Nanobody mutations against an ArsR family regulator

The target is an ArsR family transcriptional regulator from Candidatus Nanopusillus sp.

Target sequence: MVRDLIMNILEEKREITLNELVKASKLHYGVLKRIIENLVMEGKVEIERKKNVHKQKKYELIVKLVT

Starting nanobody binder, numbered sequentially along its chain: DVQLVESGGGLVQAGGSLRVSCAASGRTSSNVFIGWFRQAPGKEREFVAAINWSDGSTYYADSVKGRFTISRDSAKNTVYLQMNSLKPEDTAVYYCAAMIGIKYGDGYELESPRYWGQGTQVTVSS

In silico complex, binder last:
Amino acid sequence: MVRDLIMNILEEKREITLNELVKASKLHYGVLKRIIENLVMEGKVEIERKKNVHKQKKYELIVKLVT
Amino acid sequence: DVQLVESGGGLVQAGGSLRVSCAASGRTSSNVFIGWFRQAPGKEREFVAAINWSDGSTYYADSVKGRFTISRDSAKNTVYLQMNSLKPEDTAVYYCAAMIGIKYGDGYELESPRYWGQGTQVTVSS
């Protein structure tokens, strides 16, 4: 259901920011983050914090499908 | 779900050694750390050590550096904590824990554990 929706988006995009995944799924951030963390623990997705050297830009979490 | 089962606790004299084990189930991604926390009577649970399942990156509390070594055996899905030069203040219940580490520069930022084992008692007598 919701989990399948998220996996379908990731199958298509392979890699997406968490903010964009919120927009695409229309889920509340906290709900989506919990689902993503469960998928990480299952080995189905990975997350990475994208950082600028100067750190002036928004902090972003990148969600990646594990293939 | 990740299931964690500790073993290897016991009674040991000060200056001795003990190895505790944590059998971990489930597939791990590059974000998953398995590690150890401990709780002595009347104290809060404190971090001891953690290892990244994928790349072997390790973290240790300052109080155990040089005395404890965390390692993994991926063939057995098991994490070990080798405890040497044990002191009475190491007496505690040792908990295996699974936590997410988010890659951040050259290292990881560990989040609070999501899964815990039942704990194994380690008692160090003087």
């Amino acid at each position: 259901m919701v989990r399948d929706l998220i996996m379908n988006i990731l199958e298509e995009k392979r890699e997406i920011t968490l903010n964009e995944l919120v927009k695409a799924s229309k889920l509340h951030y906290g709900v989506l983050k919990r689902i993503i963390e469960n998928l990480v623990m299952e080995g189905k997705v990975e997350i990475e914090r994208k950082k600028n050297v100067h750190k002036q830009k928004k902090y972003e979490l990148i969600v990646k499908l594990v293939t | 779900d990740v299931q964690l089962v500790e073993s290897g606790g016991g009674l040991v004299q000060a200056g001795g050694s003990l190895r505790v084990s944590c059998a971990a189930s489930g597939r791990t991604s590059s974000n998953v750390f398995i590690g150890w926390f401990r709780q002595a009577p009347g104290k809060e649970r404190e971090f001891v050590a953690a290892i990244n399942w994928s790349d072997g990156s390790t973290y240790y509390a300052d109080s155990v550096k040089g005395r404890f070594t965390i390692s993994r055996d991926s063939a057995k899905n098991t994490v070990y904590l080798q405890m040497n030069s044990l002191k009475p203040e190491d007496t505690a219940v040792y908990y295996c824990a699974a936590m997410i580490g988010i890659k951040y520069g050259d290292g990881y930022e560990l989040e609070s554990p999501r899964y815990w084992g039942q704990g194994t008692q380690v008692t160090v007598s003087s």

All structures and binding changes here are computed predictions of each variant's interface, not measurements.

Does mutating the binder from S to D at position 30, in CDR1, improve or worsen predicted binding?

Prediction: Neither; it looks neutral, so the starting design remains the parent. S30 hydrogen bonds to the target's E46, whereas D30, an acid like E46, finds no lasting partner. New hydrogen bonds from the binder's K103 and Y115 may compensate.

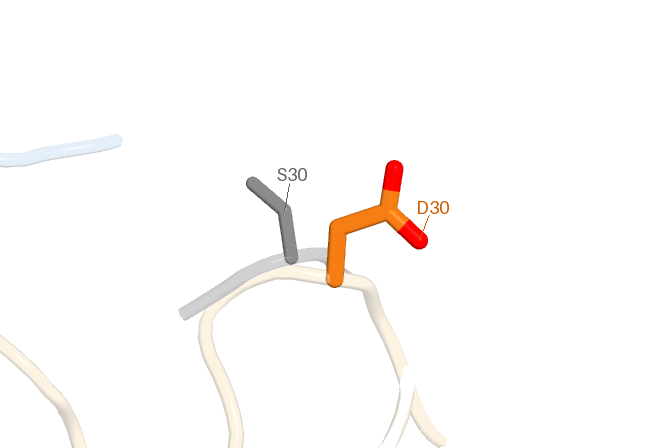
S to D at position 30, with the old binder overlaid on the new pose and no target residue near enough to draw; close-ups show old side chains gray, new ones orange and target residues blue. These views use one predicted model apiece and draw its polar contacts as dashes; only those that persist from model to model count as bonds in the text.

Would N to I at position 31, in CDR1, make the binder better?

Prediction: Probably not; it looks worse and is dropped. N31 rests against the target's V40 and I47 and hydrogen bonds to the I47 backbone. The variant cannot be placed reliably, perhaps because branched isoleucine is too bulky here.

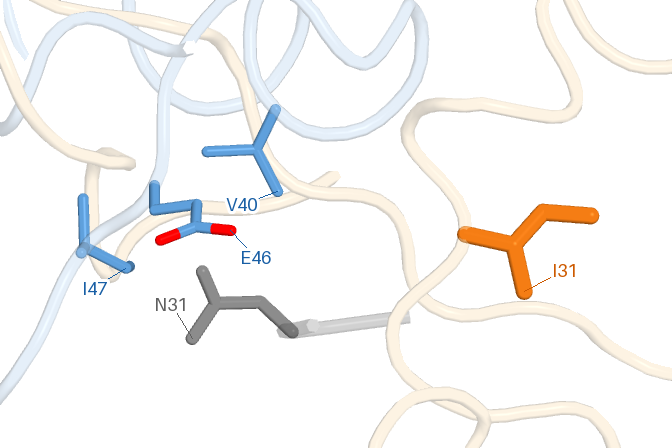
N to I at position 31, overlaid on the parent's pose, with target V40, E46 and I47.

Should R to N at position 27, in CDR1, be avoided?

Prediction: Not necessarily; it is neutral, and the parent stays. R27 lies against the target's loop residue G43, while the shorter asparagine only grazes M41, E42 and G43. Arginine's contact seems to contribute little.

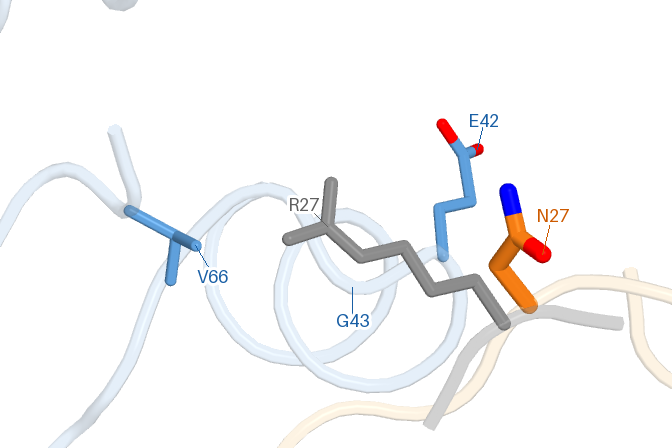
R to N at position 27, with target E42, G43 and V66.

Where does the variant with N to S at position 31 stand relative to the parent?

Prediction: Ahead, and it becomes the parent. Serine gives up the hydrogen bond to the target's I47 and just brushes V40 and E46. Meanwhile the binder's K103 gains a backbone hydrogen bond with I47, so a smaller residue at 31 may let CDR3 settle against the target's strand.

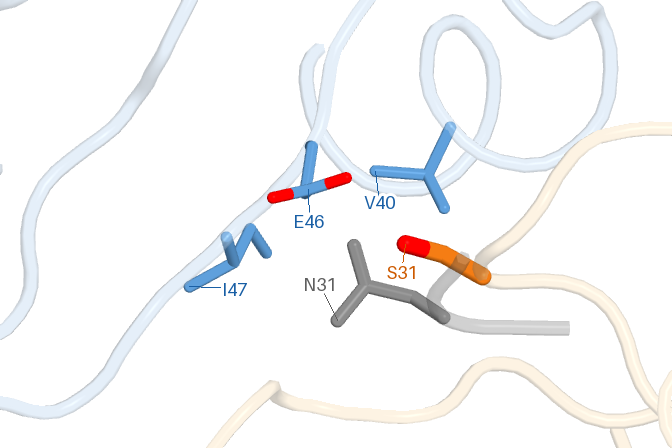
N to S at position 31, with target V40, E46 and I47.

Is combining G to D at position 101, Y to N at 104 and Y to D at 115, all in CDR3, an upgrade or a downgrade?

Prediction: A large downgrade, which is discarded. In the parent, G101 skims the target's I47, Y104 leans on R49 and Y115 covers M41. The variant has no dependable placement. Acids beside hydrophobic I47 and M41 could be costly, but the mutations cannot be separated.

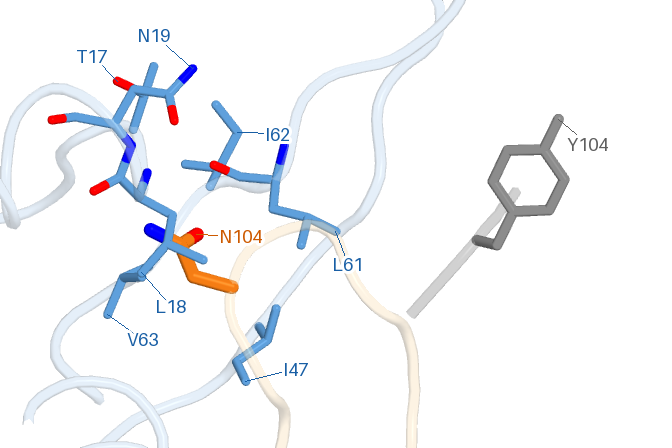
Y to N at position 104, overlaid on the parent's pose, with target residues including L18, I47 and L61.

Do S to N at position 31, V to T at 32 and E to D at 109 together improve or worsen predicted binding?

Prediction: They worsen it, so the parent stands. N31 sits more fully against the target's V40, and D109 in CDR3 keeps the salt bridge to R49. In CDR1, polar T32 hardly reaches the target's M41, which valine contacts. That loss or the larger residue at 31 may outweigh a new salt bridge from binder R27 to target E42.

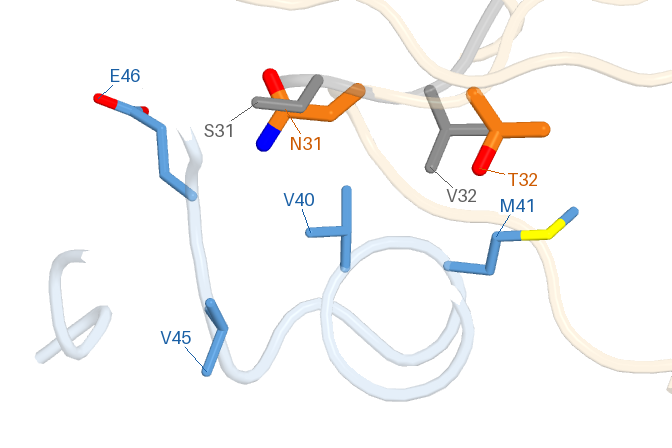
S to N at position 31 and V to T at 32, with target V40, M41, V45 and E46.

Would S to A at position 29 in CDR1, with Y to D at 104 and R to Q at 114 in CDR3, make the binder better?

Prediction: Probably, yes, and all three carry forward. A29 loses serine's hydrogen bond to the target's V40 backbone, but D104 adds a salt bridge to R49. Q114 trades arginine's bonds to the target's E37 and N38 for contact with M41, and removes a positive charge near R34. Better charge matching is plausible, though no single mutation can be credited.

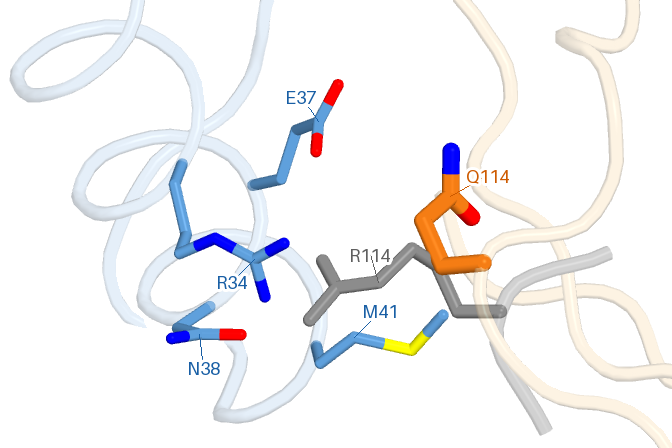
R to Q at position 114, with target R34, E37, N38 and M41.

Should the combination of A to S at position 29, S to N at 31 and D to Y at 104 be avoided?

Prediction: Yes, binding drops sharply, and the parent is kept. S29 and N31 regain hydrogen bonds to the backbone of target V40 and I47, and Y104 forms one with Y59. However, the salt bridges from binder D104 to target R49 and from binder E111 to target K33 disappear. Those charge pairs may matter more than the added hydrogen bonds.

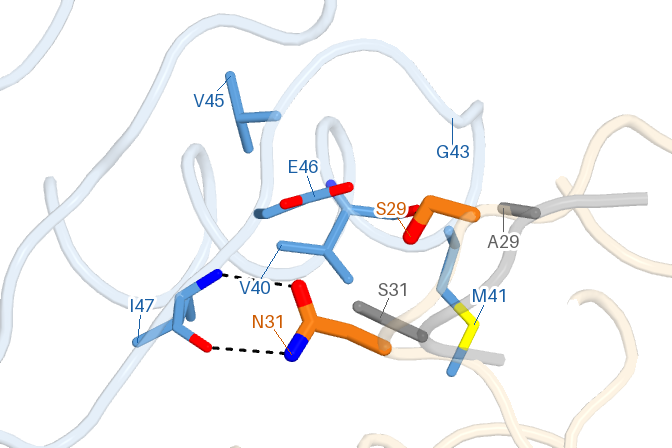
S to N at position 31 and A to S at 29, with target residues including V40, G43, E46 and I47.

Where does S to N at position 31, on its own, leave the binder relative to the parent?

Prediction: Behind, so serine stays. Both residues make only glancing contact with the target's V40 and E46, but the binder's Q114 loses its contact with M41. The local contacts explain little, although the result again favors the smaller side chain.

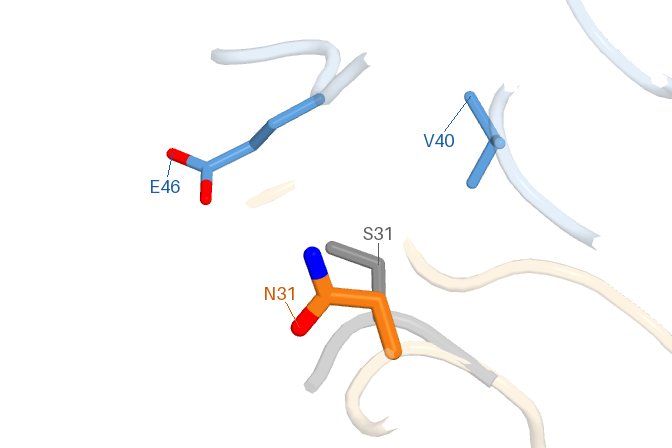
S to N at position 31, with target V40 and E46.

Is E to Y at position 111, in CDR3, an upgrade or a downgrade?

Prediction: A steep downgrade, and it is not kept. E111 forms a salt bridge with the target's K33 while sitting near the like-charged E37. Tyrosine loses the bridge and merely grazes the target's L61. The attraction to K33 apparently outweighs any repulsion from E37.

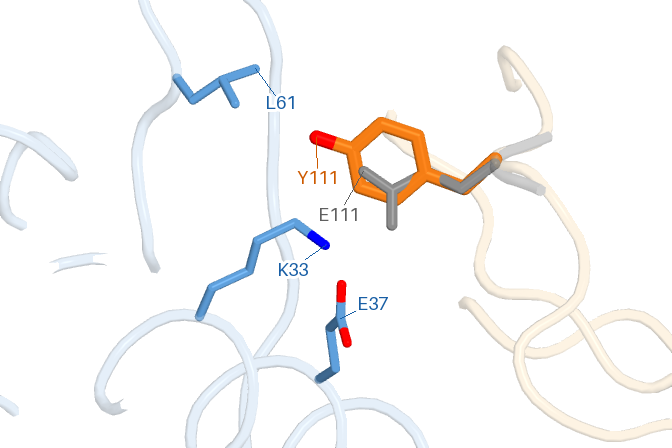
E to Y at position 111, with target K33, E37 and L61.

Does K to R at position 103, in CDR3, improve or worsen predicted binding?

Prediction: Neither, and the parent keeps lysine. Both residues lie against the target's E48 and make backbone hydrogen bonds with I47 and R49. Swapping one long, positive side chain for another leaves this strand pairing intact.

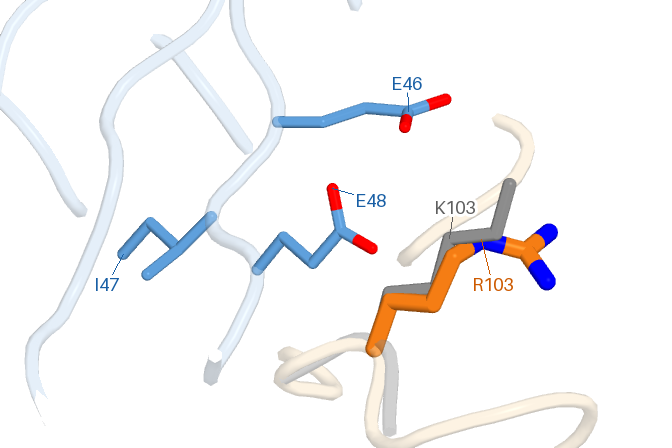
K to R at position 103, with target E46, I47 and E48.

Would R to M at position 27, K to H at 103 and Y to R at 108 make the binder better?

Prediction: Probably not; it looks much worse and is set aside. In the parent, R27 hydrogen bonds to the target's M41 backbone and touches E42, K103 pairs with the strand, and Y108 in CDR3 has no regular target partner. The variant's position is uncertain. Losing positive charges near the target's E42 and E48 is one possible cause.

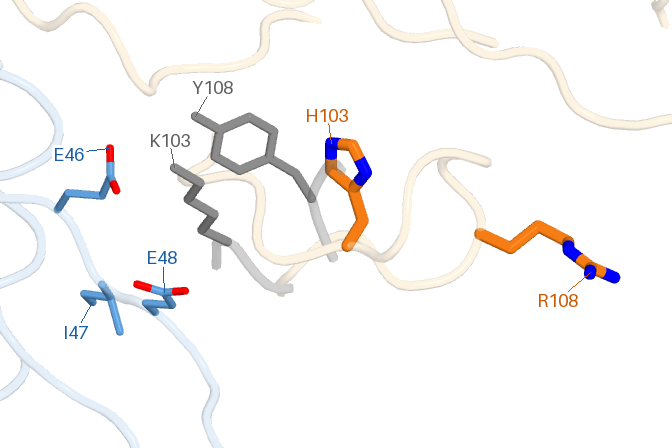
K to H at position 103 and Y to R at 108, overlaid on the parent's pose, with target E46, I47 and E48.

Should R to Y at position 27, I to V at 102 and K to Y at 103, taken together, be avoided?

Prediction: Yes, binding falls heavily, and the parent is unchanged. I102 in CDR3 nestles against the target's I47, E48, R49 and L61. Valine might underfill that site, while the tyrosines remove positive charges near target acids. With no trustworthy model of the complex, the cause stays open.

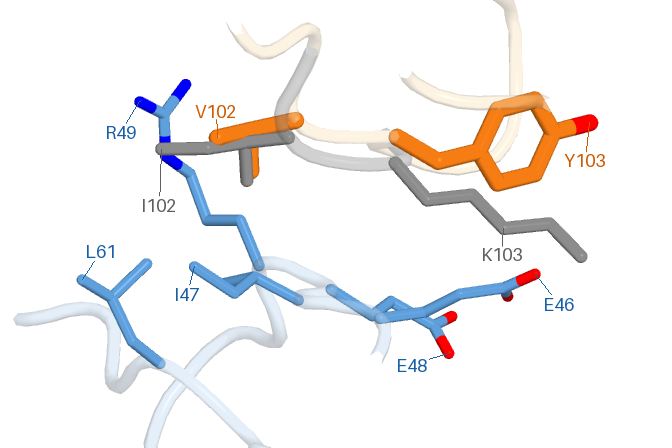
I to V at position 102 and K to Y at 103, with target E46, I47, E48, R49 and L61.

Where does a CDR3 variant with I to L at position 100, G to Q at 101 and E to L at 109 stand?

Prediction: Far behind the parent, which stays. I100 fits against E37, V40 and M41 on the target's helix, and E109 pairs with R49. No convincing binding arrangement emerges for the variant. Leucine at 109 cannot form that salt bridge, and glutamine at 101 may crowd the target's I47.

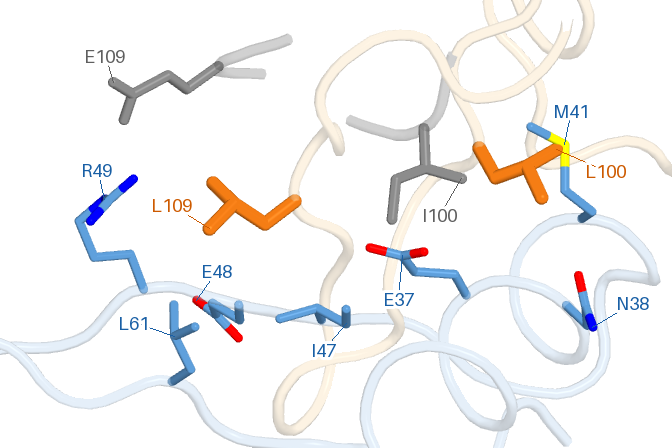
E to L at position 109 and I to L at 100, overlaid on the parent's pose, with target residues including E37, M41 and R49.

Is I to K at position 100 alone an upgrade or a downgrade?

Prediction: A major downgrade, so it is dropped. Although the target's acidic E37 is nearby, the variant cannot be positioned with confidence. Isoleucine also covers the target's V40 and M41, and burying a charge against that hydrophobic patch is probably the problem.

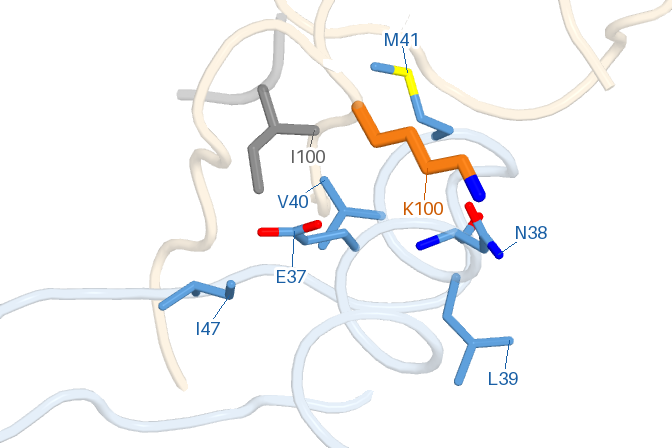
I to K at position 100, overlaid on the parent's pose, with target residues including E37, V40 and M41.

Do F to A at position 33, I to V at 100 and D to V at 104 improve or worsen predicted binding?

Prediction: They worsen it, and none carries forward. V100 keeps the target's E37 and V40 but loses M41, and V104 touches R49 without a salt bridge. Position 33 in CDR1 makes no consistent target contact either way, though phenylalanine might support the binder's loops from within.

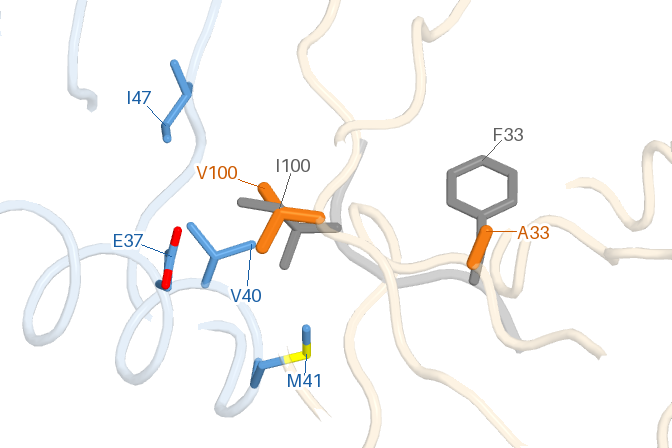
I to V at position 100 and F to A at 33, with target E37, V40, M41 and I47.

Would R to T at position 27, G to I at 101 and E to T at 109 make the binder better?

Prediction: Probably not; it looks far worse and is discarded. The parent's contacts here are with the target's M41 and E42, I47, and R49 respectively, while the variant has no reliable placement. Again, a side chain replaces glycine and the acid facing R49 is removed; either could be responsible.

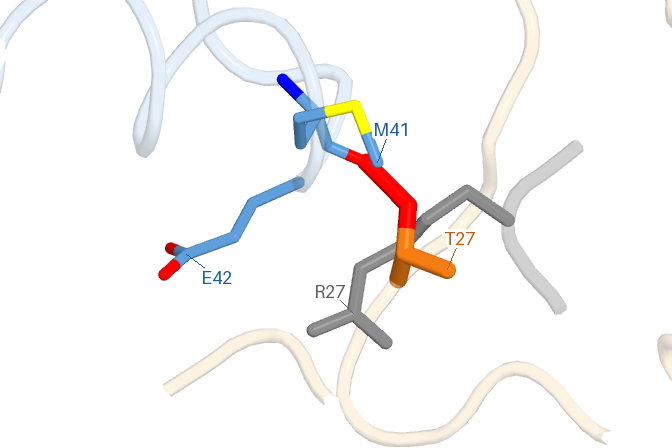
R to T at position 27, with target M41 and E42.

Should the CDR3 combination of I to V at position 100, K to R at 103 and Y to W at 108 be avoided?

Prediction: No, it boosts binding and becomes the parent. V100 here retains the target's E37, V40 and M41, and R103 preserves the strand pairing. W108 stays off the interface, and binder D104 even loses its salt bridge to target R49. The contacts do not explain the gain.

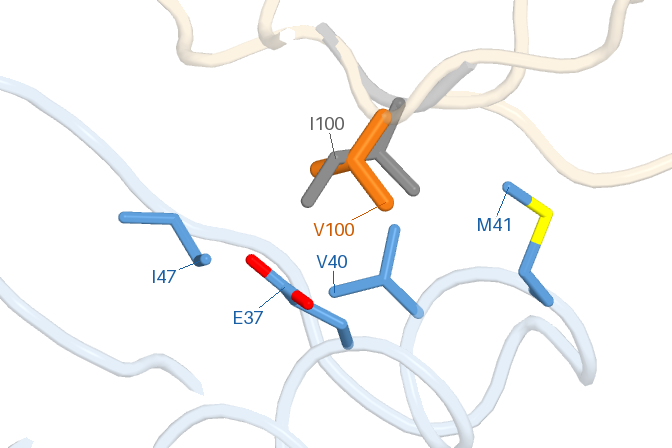
I to V at position 100, with target E37, V40, M41 and I47.

Where does a CDR3 variant with D to N at position 106, S to P at 112 and Q to L at 114 stand?

Prediction: Level with the parent, which is retained. Positions 106 and 112 have no persistent target contacts before or after. L114 gives up glutamine's hydrogen bond to the target's E37 but spreads across R34, E37, N38 and M41, while binder Y115 shifts from M41 to N38. These exchanges may cancel out.

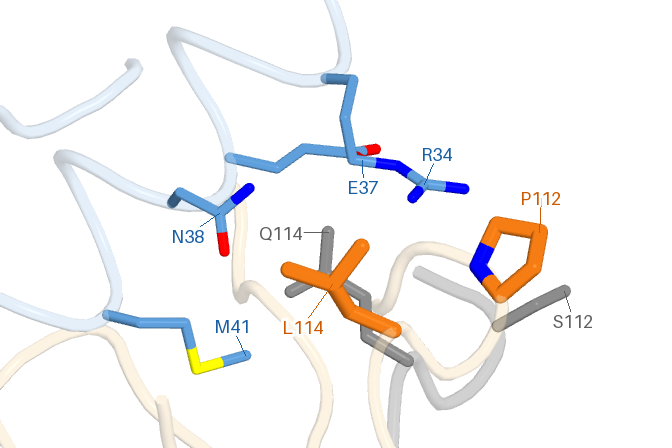
Q to L at position 114 and S to P at 112, with target R34, E37, N38 and M41.

The best design overall carries A29, S31, V100, R103, D104, W108 and Q114. It is predicted to bind far better than the start, with moderate confidence in its interface.

Final sequence: DVQLVESGGGLVQAGGSLRVSCAASGRTASSVFIGWFRQAPGKEREFVAAINWSDGSTYYADSVKGRFTISRDSAKNTVYLQMNSLKPEDTAVYYCAAMVGIRDGDGWELESPQYWGQGTQVTVSS

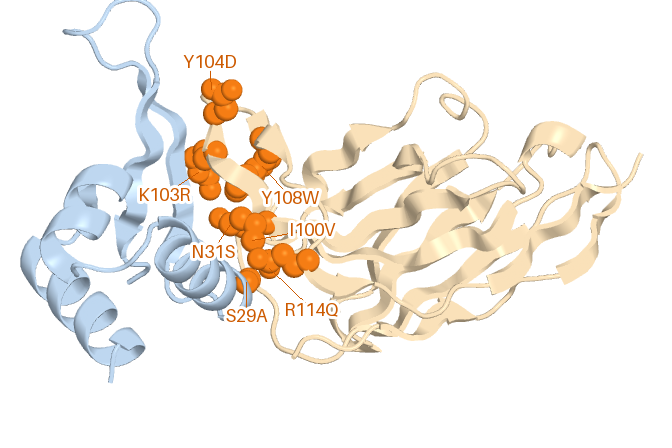
The final complex, with the target pale blue, the binder pale orange and side chains that differ from the start as orange spheres.

What does this target want from a binder?

The predictions favor hydrophobic cover for the target's V40 and M41: valine or isoleucine at binder position 100, with V32 and Y115 on M41. Along the target's strand, they favor keeping I102 against I47 and L61, and lysine or arginine at 103, whose backbone pairs with I47 and R49. Acids at binder positions 109 and 111 complement the target's R49 and K33. The best design also has D104 beside R49 and uncharged Q114 on the helix, though neither is tested as a single mutation.

Small serine is favored at binder position 31, while 27 and 30 tolerate the single changes tried. The predictions argue against lysine at 100, asparagine or isoleucine at 31, and tyrosine in place of E111. Replacing G101 or removing the acid at 109 also looks risky, although that evidence comes only from combined mutations.